Edits to a nanobody directed at an SseB N-terminal domain protein

The target is an SseB protein N-terminal domain-containing protein from Saccharopolyspora.

Target sequence: MSVGEPDLTALARAVSAGERPIKAFYAAFAKAVVYARRPERPGVFVTDTEGQGRWTVAFTSLDRLAAYAGECDYISMPGSIFLELVPPGVGVMVDPDDDHRLPLVARVDDFFALEREWKRTAPARQAAARKAVR

Starting nanobody, numbered sequentially along the chain: QVQLVESGGGLVQAGGSLRLSCAASGRTFILFVMGWFRQAPGKERDIVAAIILLEDSTYYADSVKGRFTISRDNAKNTVYLQMNSLKPEDTAVYYCNALHFDTRAVRFTHSWGQGTQVTVSS

Structure prediction before any mutation:
């Protein structure tokens, strides 16, 4: 019996419902094949969503990638390898158009981005200038 | 939303110890990182220690390695910072932080505590 995409989907839902820990998803994701759009140079696409951070997307199936981006050149790799390509401070949204969508923090040094974010928000609490960016 | 409440700060002589606590409450189910930052008057805020809830791995700033220990209570949404061998240079306001995701709003959110003062006298 094949196990794969349905197991990841069910696990993502369980994590979002508080039934399973996030580390269980990371373990399964690391071993699974994930899909993304193929960039011209090695790496991942990053979108800066002003006020919501910088993101890349990953898909648990090629069909989900195609639904999101249309037919396109793609890359596929184990999730652990994909996470290594993600730049510091960039979040990973898994299956962004599905109800089971799940965010990941790709690198431990993303916690250090909290220091930068705290610096940004402290002036904002005093001087609110950055919220105008859309 | 996650609400963070710190406790355990105070005045202590150099060489002493303090234990900070940070209790997280709310309806957010996906906590990624909890940790501690500190800010001395007139200085930039710096990371002190963090626990990455992915695999309970920890991070420490070089200035506190071997003296501070971050831990969590598996039965509670609480993290602790045990601070030993305190130095005057450790004097600062200590802030708890949690990196979490609200799956309904589909956003990463940083929650910060109000801070607790730690003062280490010579």
């Amino acid at each position: 019996m094949s196990v794969g995409e349905p197991d990841l989907t069910a696990l993502a839902r369980a994590v979002s419902a508080g039934e399973r820990p996030i580390k269980a998803f990371y373990a399964a994701f690391a071993k699974a094949v994930v899909y993304a759009r193929r960039p011209e140079r090695p790496g991942v696409f990053v979108t800066d969503t002003e006020g919501q951070g910088r993101w890349t997307v990953a898909f648990t199936s090629l069909d989900r990638l195609a639904a999101y981006a249309g037919e396109c050149d793609y890359i596929s790799m184990p999730g652990s390898i994909f996470l290594e390509l993600v730049p510091p401070g960039v979040g990973v949204m898994v299956d962004p158009d599905d109800d089971h969508r799940l965010p990941l923090v790709a690198r431990v040094d993303d916690f250090f981005a909290l220091e930068r974010e705290w610096k940004r928000t402290a002036p904002a609490r005093q001087a609110a200038a950055r919220k105008a960016v859309r | 939303q996650v609400q963070l409440v710190e406790s355990g700060g105070g005045l202590v002589q150099a060489g002493g110890s303090l234990r900070l606590s940070c209790a997280a409450s709310g309806r957010t189910f996906i906590l990624f990182v909890m940790g501690w930052f500190r800010q001395a008057p007139g200085k930039e805020r710096d990371i002190v220690a963090a626990i990455i809830l992915l695999e309970d791995s920890t991070y420490y700033a070089d200035s506190v390695k071997g003296r501070f220990t971050i831990s969590r209570d598996n039965a509670k949404n609480t993290v602790y910072l045990q601070m030993n061998s305190l130095k005057p240079e450790d004097t600062a306001v200590y802030y708890c932080n949690a990196l979490h995701f609200d799956t309904r709003a589909v956003r990463f959110t940083h929650s910060w505590g109000q801070g607790t003062q730690v003062t280490v006298s010579s």

All structures and effects on binding described here are computed estimates, and none has been measured.

1. The starting design, the first template, has no reliably modelled binding position, so its residues have no assignable contacts. This trial introduces V33M in CDR1 with I52F and Y59S in CDR2. The edits are predicted to be roughly neutral. The binder still finds no settled position, and the template stays.

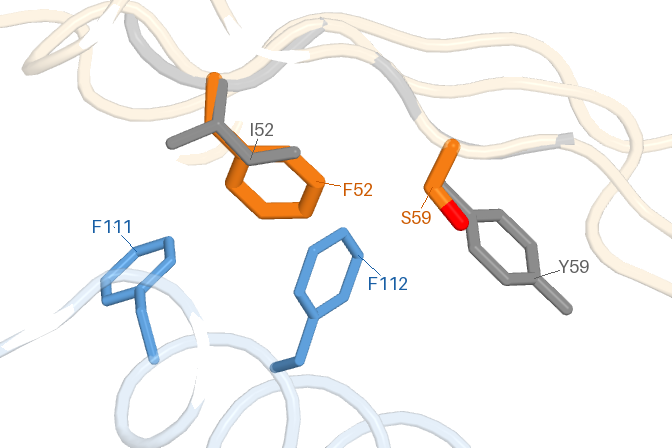
I52F and Y59S near target F111 and F112, with the old binder overlaid on the new pose; old side chains are gray, new ones orange and target residues blue. Throughout, dashed lines are the polar contacts of just the one model drawn; some don't hold up in repeat predictions, and the text doesn't count them.

2. A50L enlarges a CDR2 side chain, while L99V and F108T shrink two in CDR3, all without known partners. The variant comes out behind in the prediction and is dropped. Its placement remains uncertain, so no contact explains the decline.

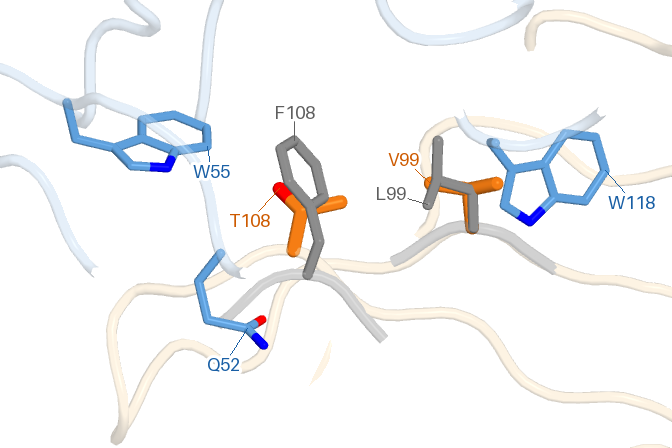
F108T and L99V near target Q52, W55 and W118, with the old binder overlaid on the new pose.

3. G35A adds a methyl group in CDR1, and H110I makes a CDR3 residue aliphatic, again with no contacts to go by. The pair underperforms in silico and is discarded, leaving no dependable interface to interpret.

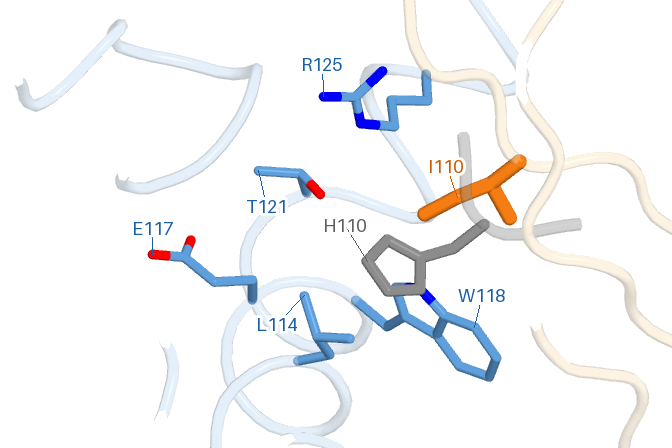
H110I with target L114, E117 and W118.

4. F101W and V106F put larger, aromatic side chains at two CDR3 positions that have no defined partners. Together they are predicted to stabilize the complex, and the variant becomes the template. A definite pose appears, with W101 against target M93 and P103, and F106 against target D99 and R101. The broad rings probably supply enough buried surface to anchor the loop, although their shares cannot be separated.

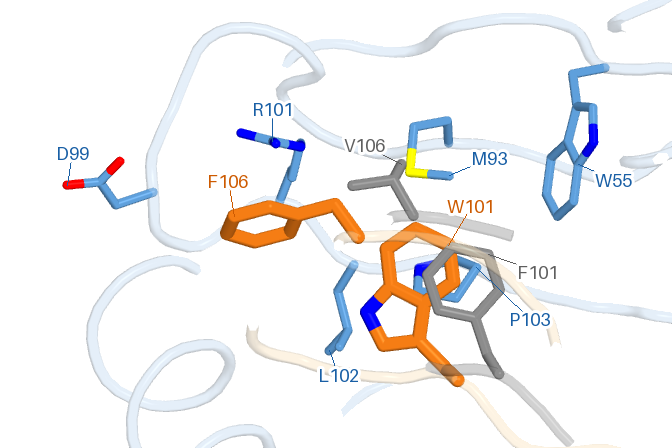
F101W and V106F with target M93, D99, R101 and P103.

5. W101L and F106D replace those two rings. F108L accompanies them, at a CDR3 residue that rests on target W55, P103 and V105 and hydrogen-bonds through the backbone to target Q52. The modelled interaction gets much weaker, and the template is kept. The defined pose disappears, plausibly because three rings go at once and a carboxylate arrives near the target's acidic D99.

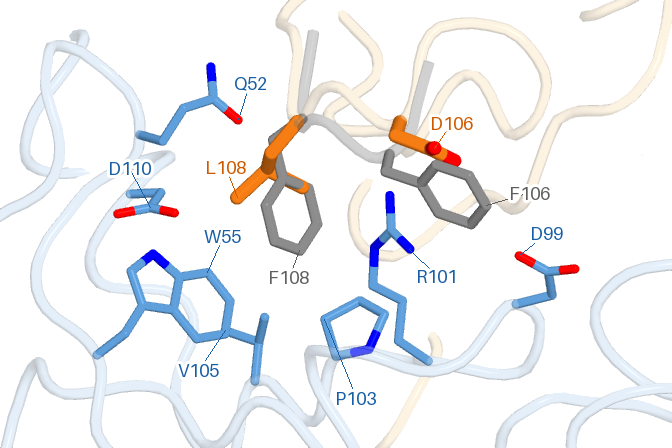
F108L and F106D near target Q52, W55, D99 and R101, with the variant overlaid on the earlier pose.

6. L54Y changes a CDR2 leucine lying against target I22 and Y26. This single edit is predicted to be beneficial and is carried forward. Y54 meets target Y26 and V105, and the pose shifts: binder F32, D56 and W101 gain target Y26, K23 and W55, respectively. Some contacts lapse, including the hydrogen bond to target Q52. The benefit may lie as much in reseating the binder as in the ring itself.

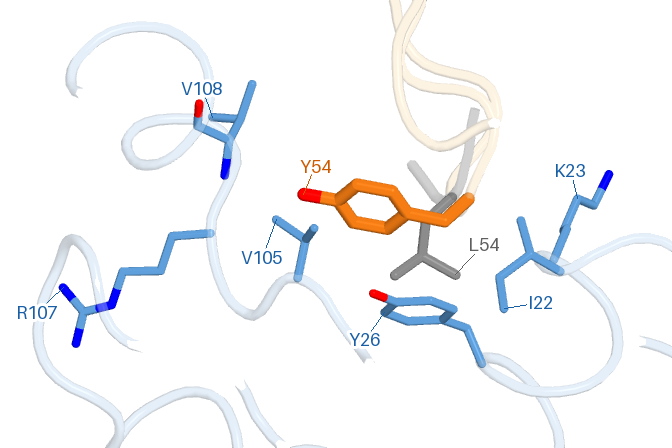
L54Y with target I22, Y26 and V105.

7. This trial combines L53R, Y59E and F106M. In CDR2, L53 grazes target K23 and Y59 rests on target F112, while F106 in CDR3 touches target M93 and R101. The variant falls far behind in the prediction and is set aside. R53 still only brushes K23, E59 trades F112 for a marginal contact with target D109, and M106 keeps only R101. Lost aromatic packing and two pairings of like charges could all contribute.

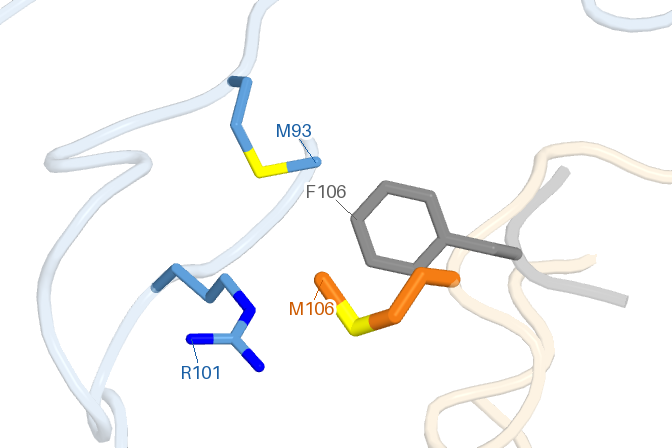
F106M with target M93 and R101.

8. F32H alters a CDR1 ring nestled among target I22, Y26, L104 and V105. The edit is predicted to be strongly deleterious and is not retained. H32 touches only target P103, and binder F106 loses target M93, though Y54 gains a hydrogen bond to the target's V105 backbone. In this template, the smaller, polar ring apparently cannot replace phenylalanine's hydrophobic contacts.

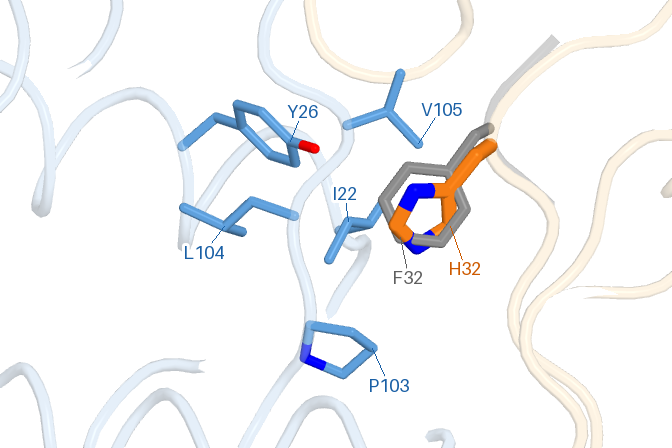
F32H with target I22, Y26, P103, L104 and V105.

9. Y54M swaps the tyrosine touching target Y26 and V105 for a flexible side chain. It underperforms in silico, so Y54 stays. M54 reaches target I22, Y26, L104 and A106, but the binder moves, and its F32, F37 and D56 lose target Y26, E115 and K23, respectively. The new seating seems to cost more than the added contacts return.

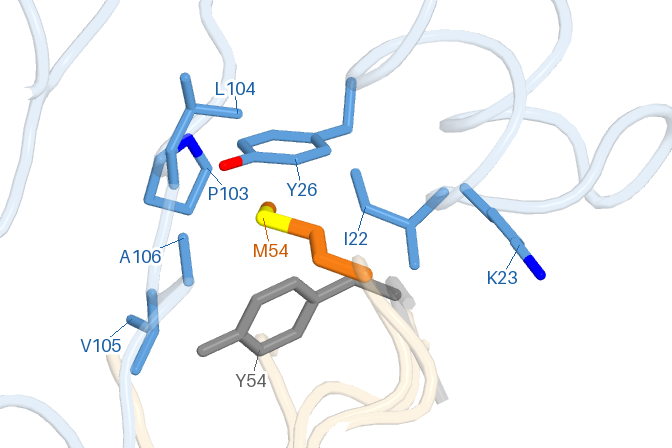
Y54M with target I22, Y26, L104 and A106.

10. F32M and F106L remove the rings facing target I22, Y26, L104 and V105 and target M93 and R101, respectively. They are predicted to destabilize the complex severely, and the template stands. No dependable pose survives, suggesting that hydrophobicity alone is insufficient at one or both sites.

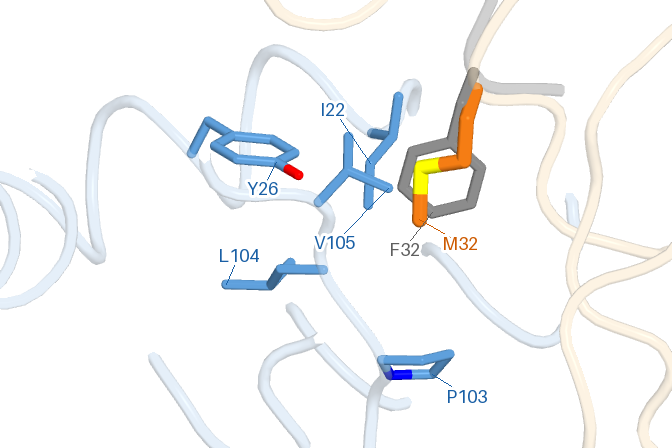
F32M with target I22, Y26, L104 and V105.

11. I30T changes a CDR1 residue touching target V15 and I22, and H110Y one touching target F111. The modelled interaction gets weaker, and both are dropped. Y110 moves to target L114 and binder F29 gains target S16 and G18, but T30 holds no lasting contact. Losing isoleucine's nonpolar packing is a plausible, though unisolated, cause.

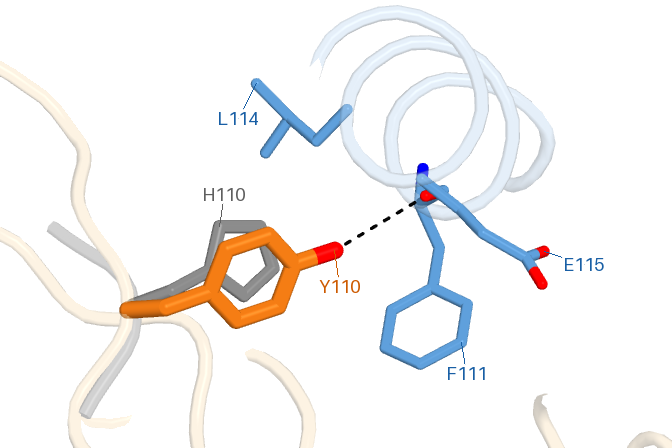
H110Y with target F111, L114 and E115.

12. F32H is paired with F106G, replacing the ring among target I22, Y26, L104 and V105 and deleting the one against target M93 and R101. The variant comes out far behind in the prediction and is discarded. In a shifted pose, H32 touches target I22, P103 and V105 and hydrogen-bonds to the P103 backbone. However, G106 scarcely reaches R101 and binder W101 loses target W55, so the new bond probably cannot offset the lost packing.

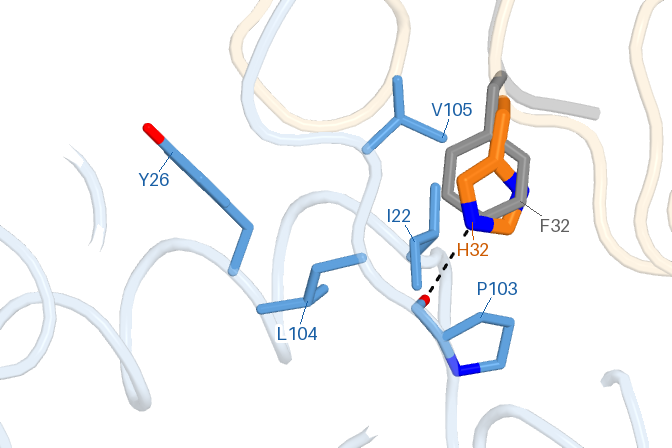
F32H with target I22, P103 and V105.

13. A50F and E55N change CDR2 residues with no steady partners, and H110F changes the histidine against target F111. The set outperforms the template in silico and replaces it. F50 contacts target F111 and L114, and F110 contacts target L114 and E117. N55 stays free, and binder D56 loses target K23. The likely gain is better burial of the hydrophobic face of this target helix.

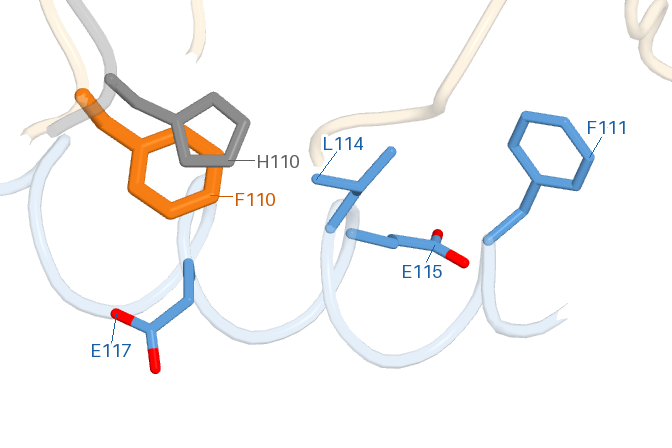
H110F with target F111, L114 and E117.

14. F50S, Y54G and F108L remove three rings: F50 from target F111 and L114, Y54 from target Y26 and V105, and F108 from target W55, P103 and V105. The combination is predicted to be beneficial and becomes the template. S50 and G54 make only glancing contacts, while L108 keeps W55 and P103 and restores the backbone hydrogen bond to target Q52. As the pose shifts, binder I52 reaches target A106 and R107, and binder N55 hydrogen-bonds to the A106 backbone. Reduced bulk may let CDR2 settle against this loop, but no single edit can be credited.

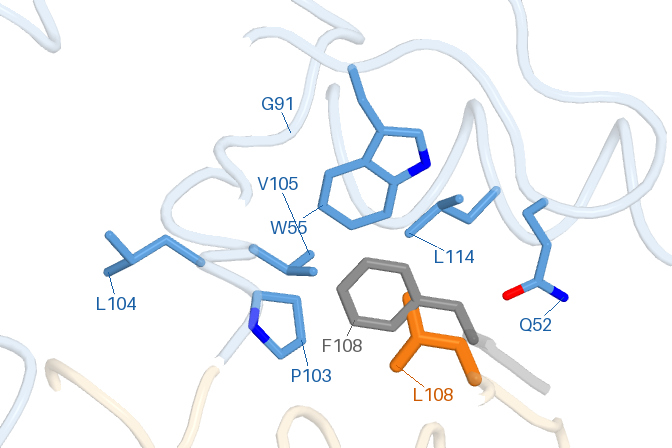
F108L with target Q52, W55 and P103.

15. L99Y and T103A alter CDR3, where L99 lies against target V105 and F111, and T103 against target S16. The modelled interaction gets much weaker, and neither edit is kept. Y99 touches V105 and target V108, and A103 has no steady partner. The binder shifts, and its I30, V33 and I47 lose target V15, F111 and F112, respectively. Tyrosine may be too bulky here, though losing threonine could also matter.

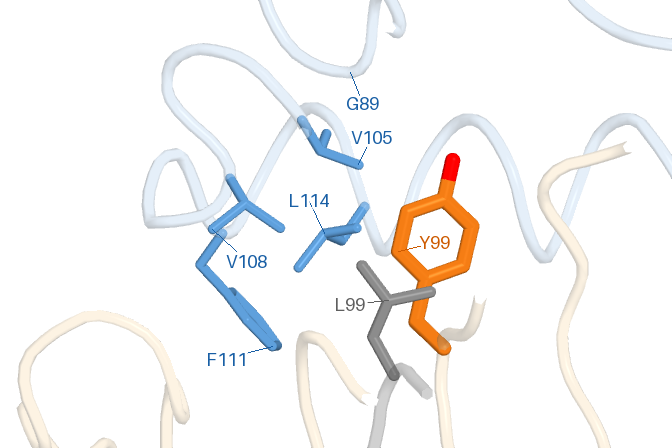
L99Y with target V105, V108 and F111.

16. F32H is combined with S50F in a template where F32 touches target I22 and P103, and S50 just grazes target F111. The variant comes out ahead in the prediction and is adopted. H32 keeps both contacts and adds packing and a hydrogen bond with target Y26, while F50 lies against target V108, F111 and F112. The altered pose may give histidine a polar partner it lacked in trial 8, although F50 could account for the gain.

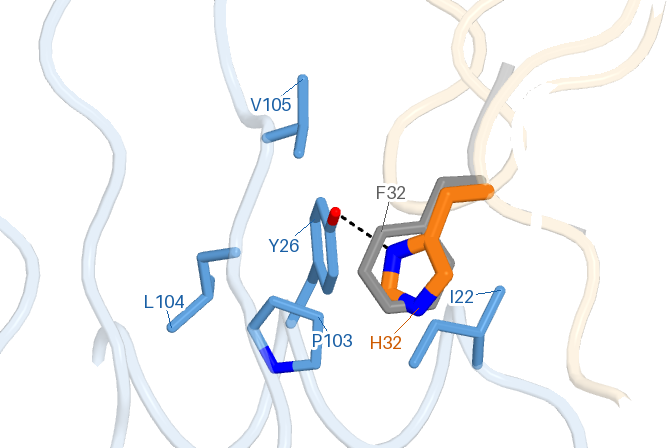
F32H with target I22, Y26 and P103.

The design from trial 16 is the best overall, far ahead of the start in the prediction and with a confidently modelled interface. Its sequence is: QVQLVESGGGLVQAGGSLRLSCAASGRTFILHVMGWFRQAPGKERDIVAFIILGNDSTYYADSVKGRFTISRDNAKNTVYLQMNSLKPEDTAVYYCNALHWDTRAFRLTFSWGQGTQVTVSS

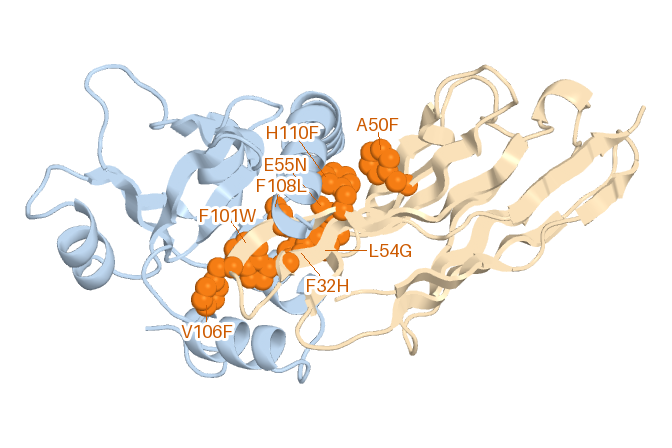
The final complex, with the target pale blue, the binder pale orange and side chains that differ from the start as orange spheres.

The predictions favor broad hydrophobic coverage of the target's V108, F111, F112 and L114, supplied by binder F50, Y59 and F110 with aliphatic V33, I47 and L99. They also favor large aromatics at binder 101 and 106, over target M93, D99, R101 and P103, with L108 beside target W55. Against target I22, the preferred binder residues are a nonpolar I30 and a ring at 32, where histidine appears suitable only in some settings, as when it bonds to target Y26. The final model adds hydrogen bonds from binder N55 and L108 to target A106 and Q52, and salt bridges from binder E44 and D56 to target K119 and K23.

Judging mostly from combined edits, the changes to avoid are removing the rings at binder 32, 101 or 106, enlarging L99, making I30 polar and placing like charges together. Binder position 54 seems to steer the pose, so its side chain is best chosen together with the rest of the interface.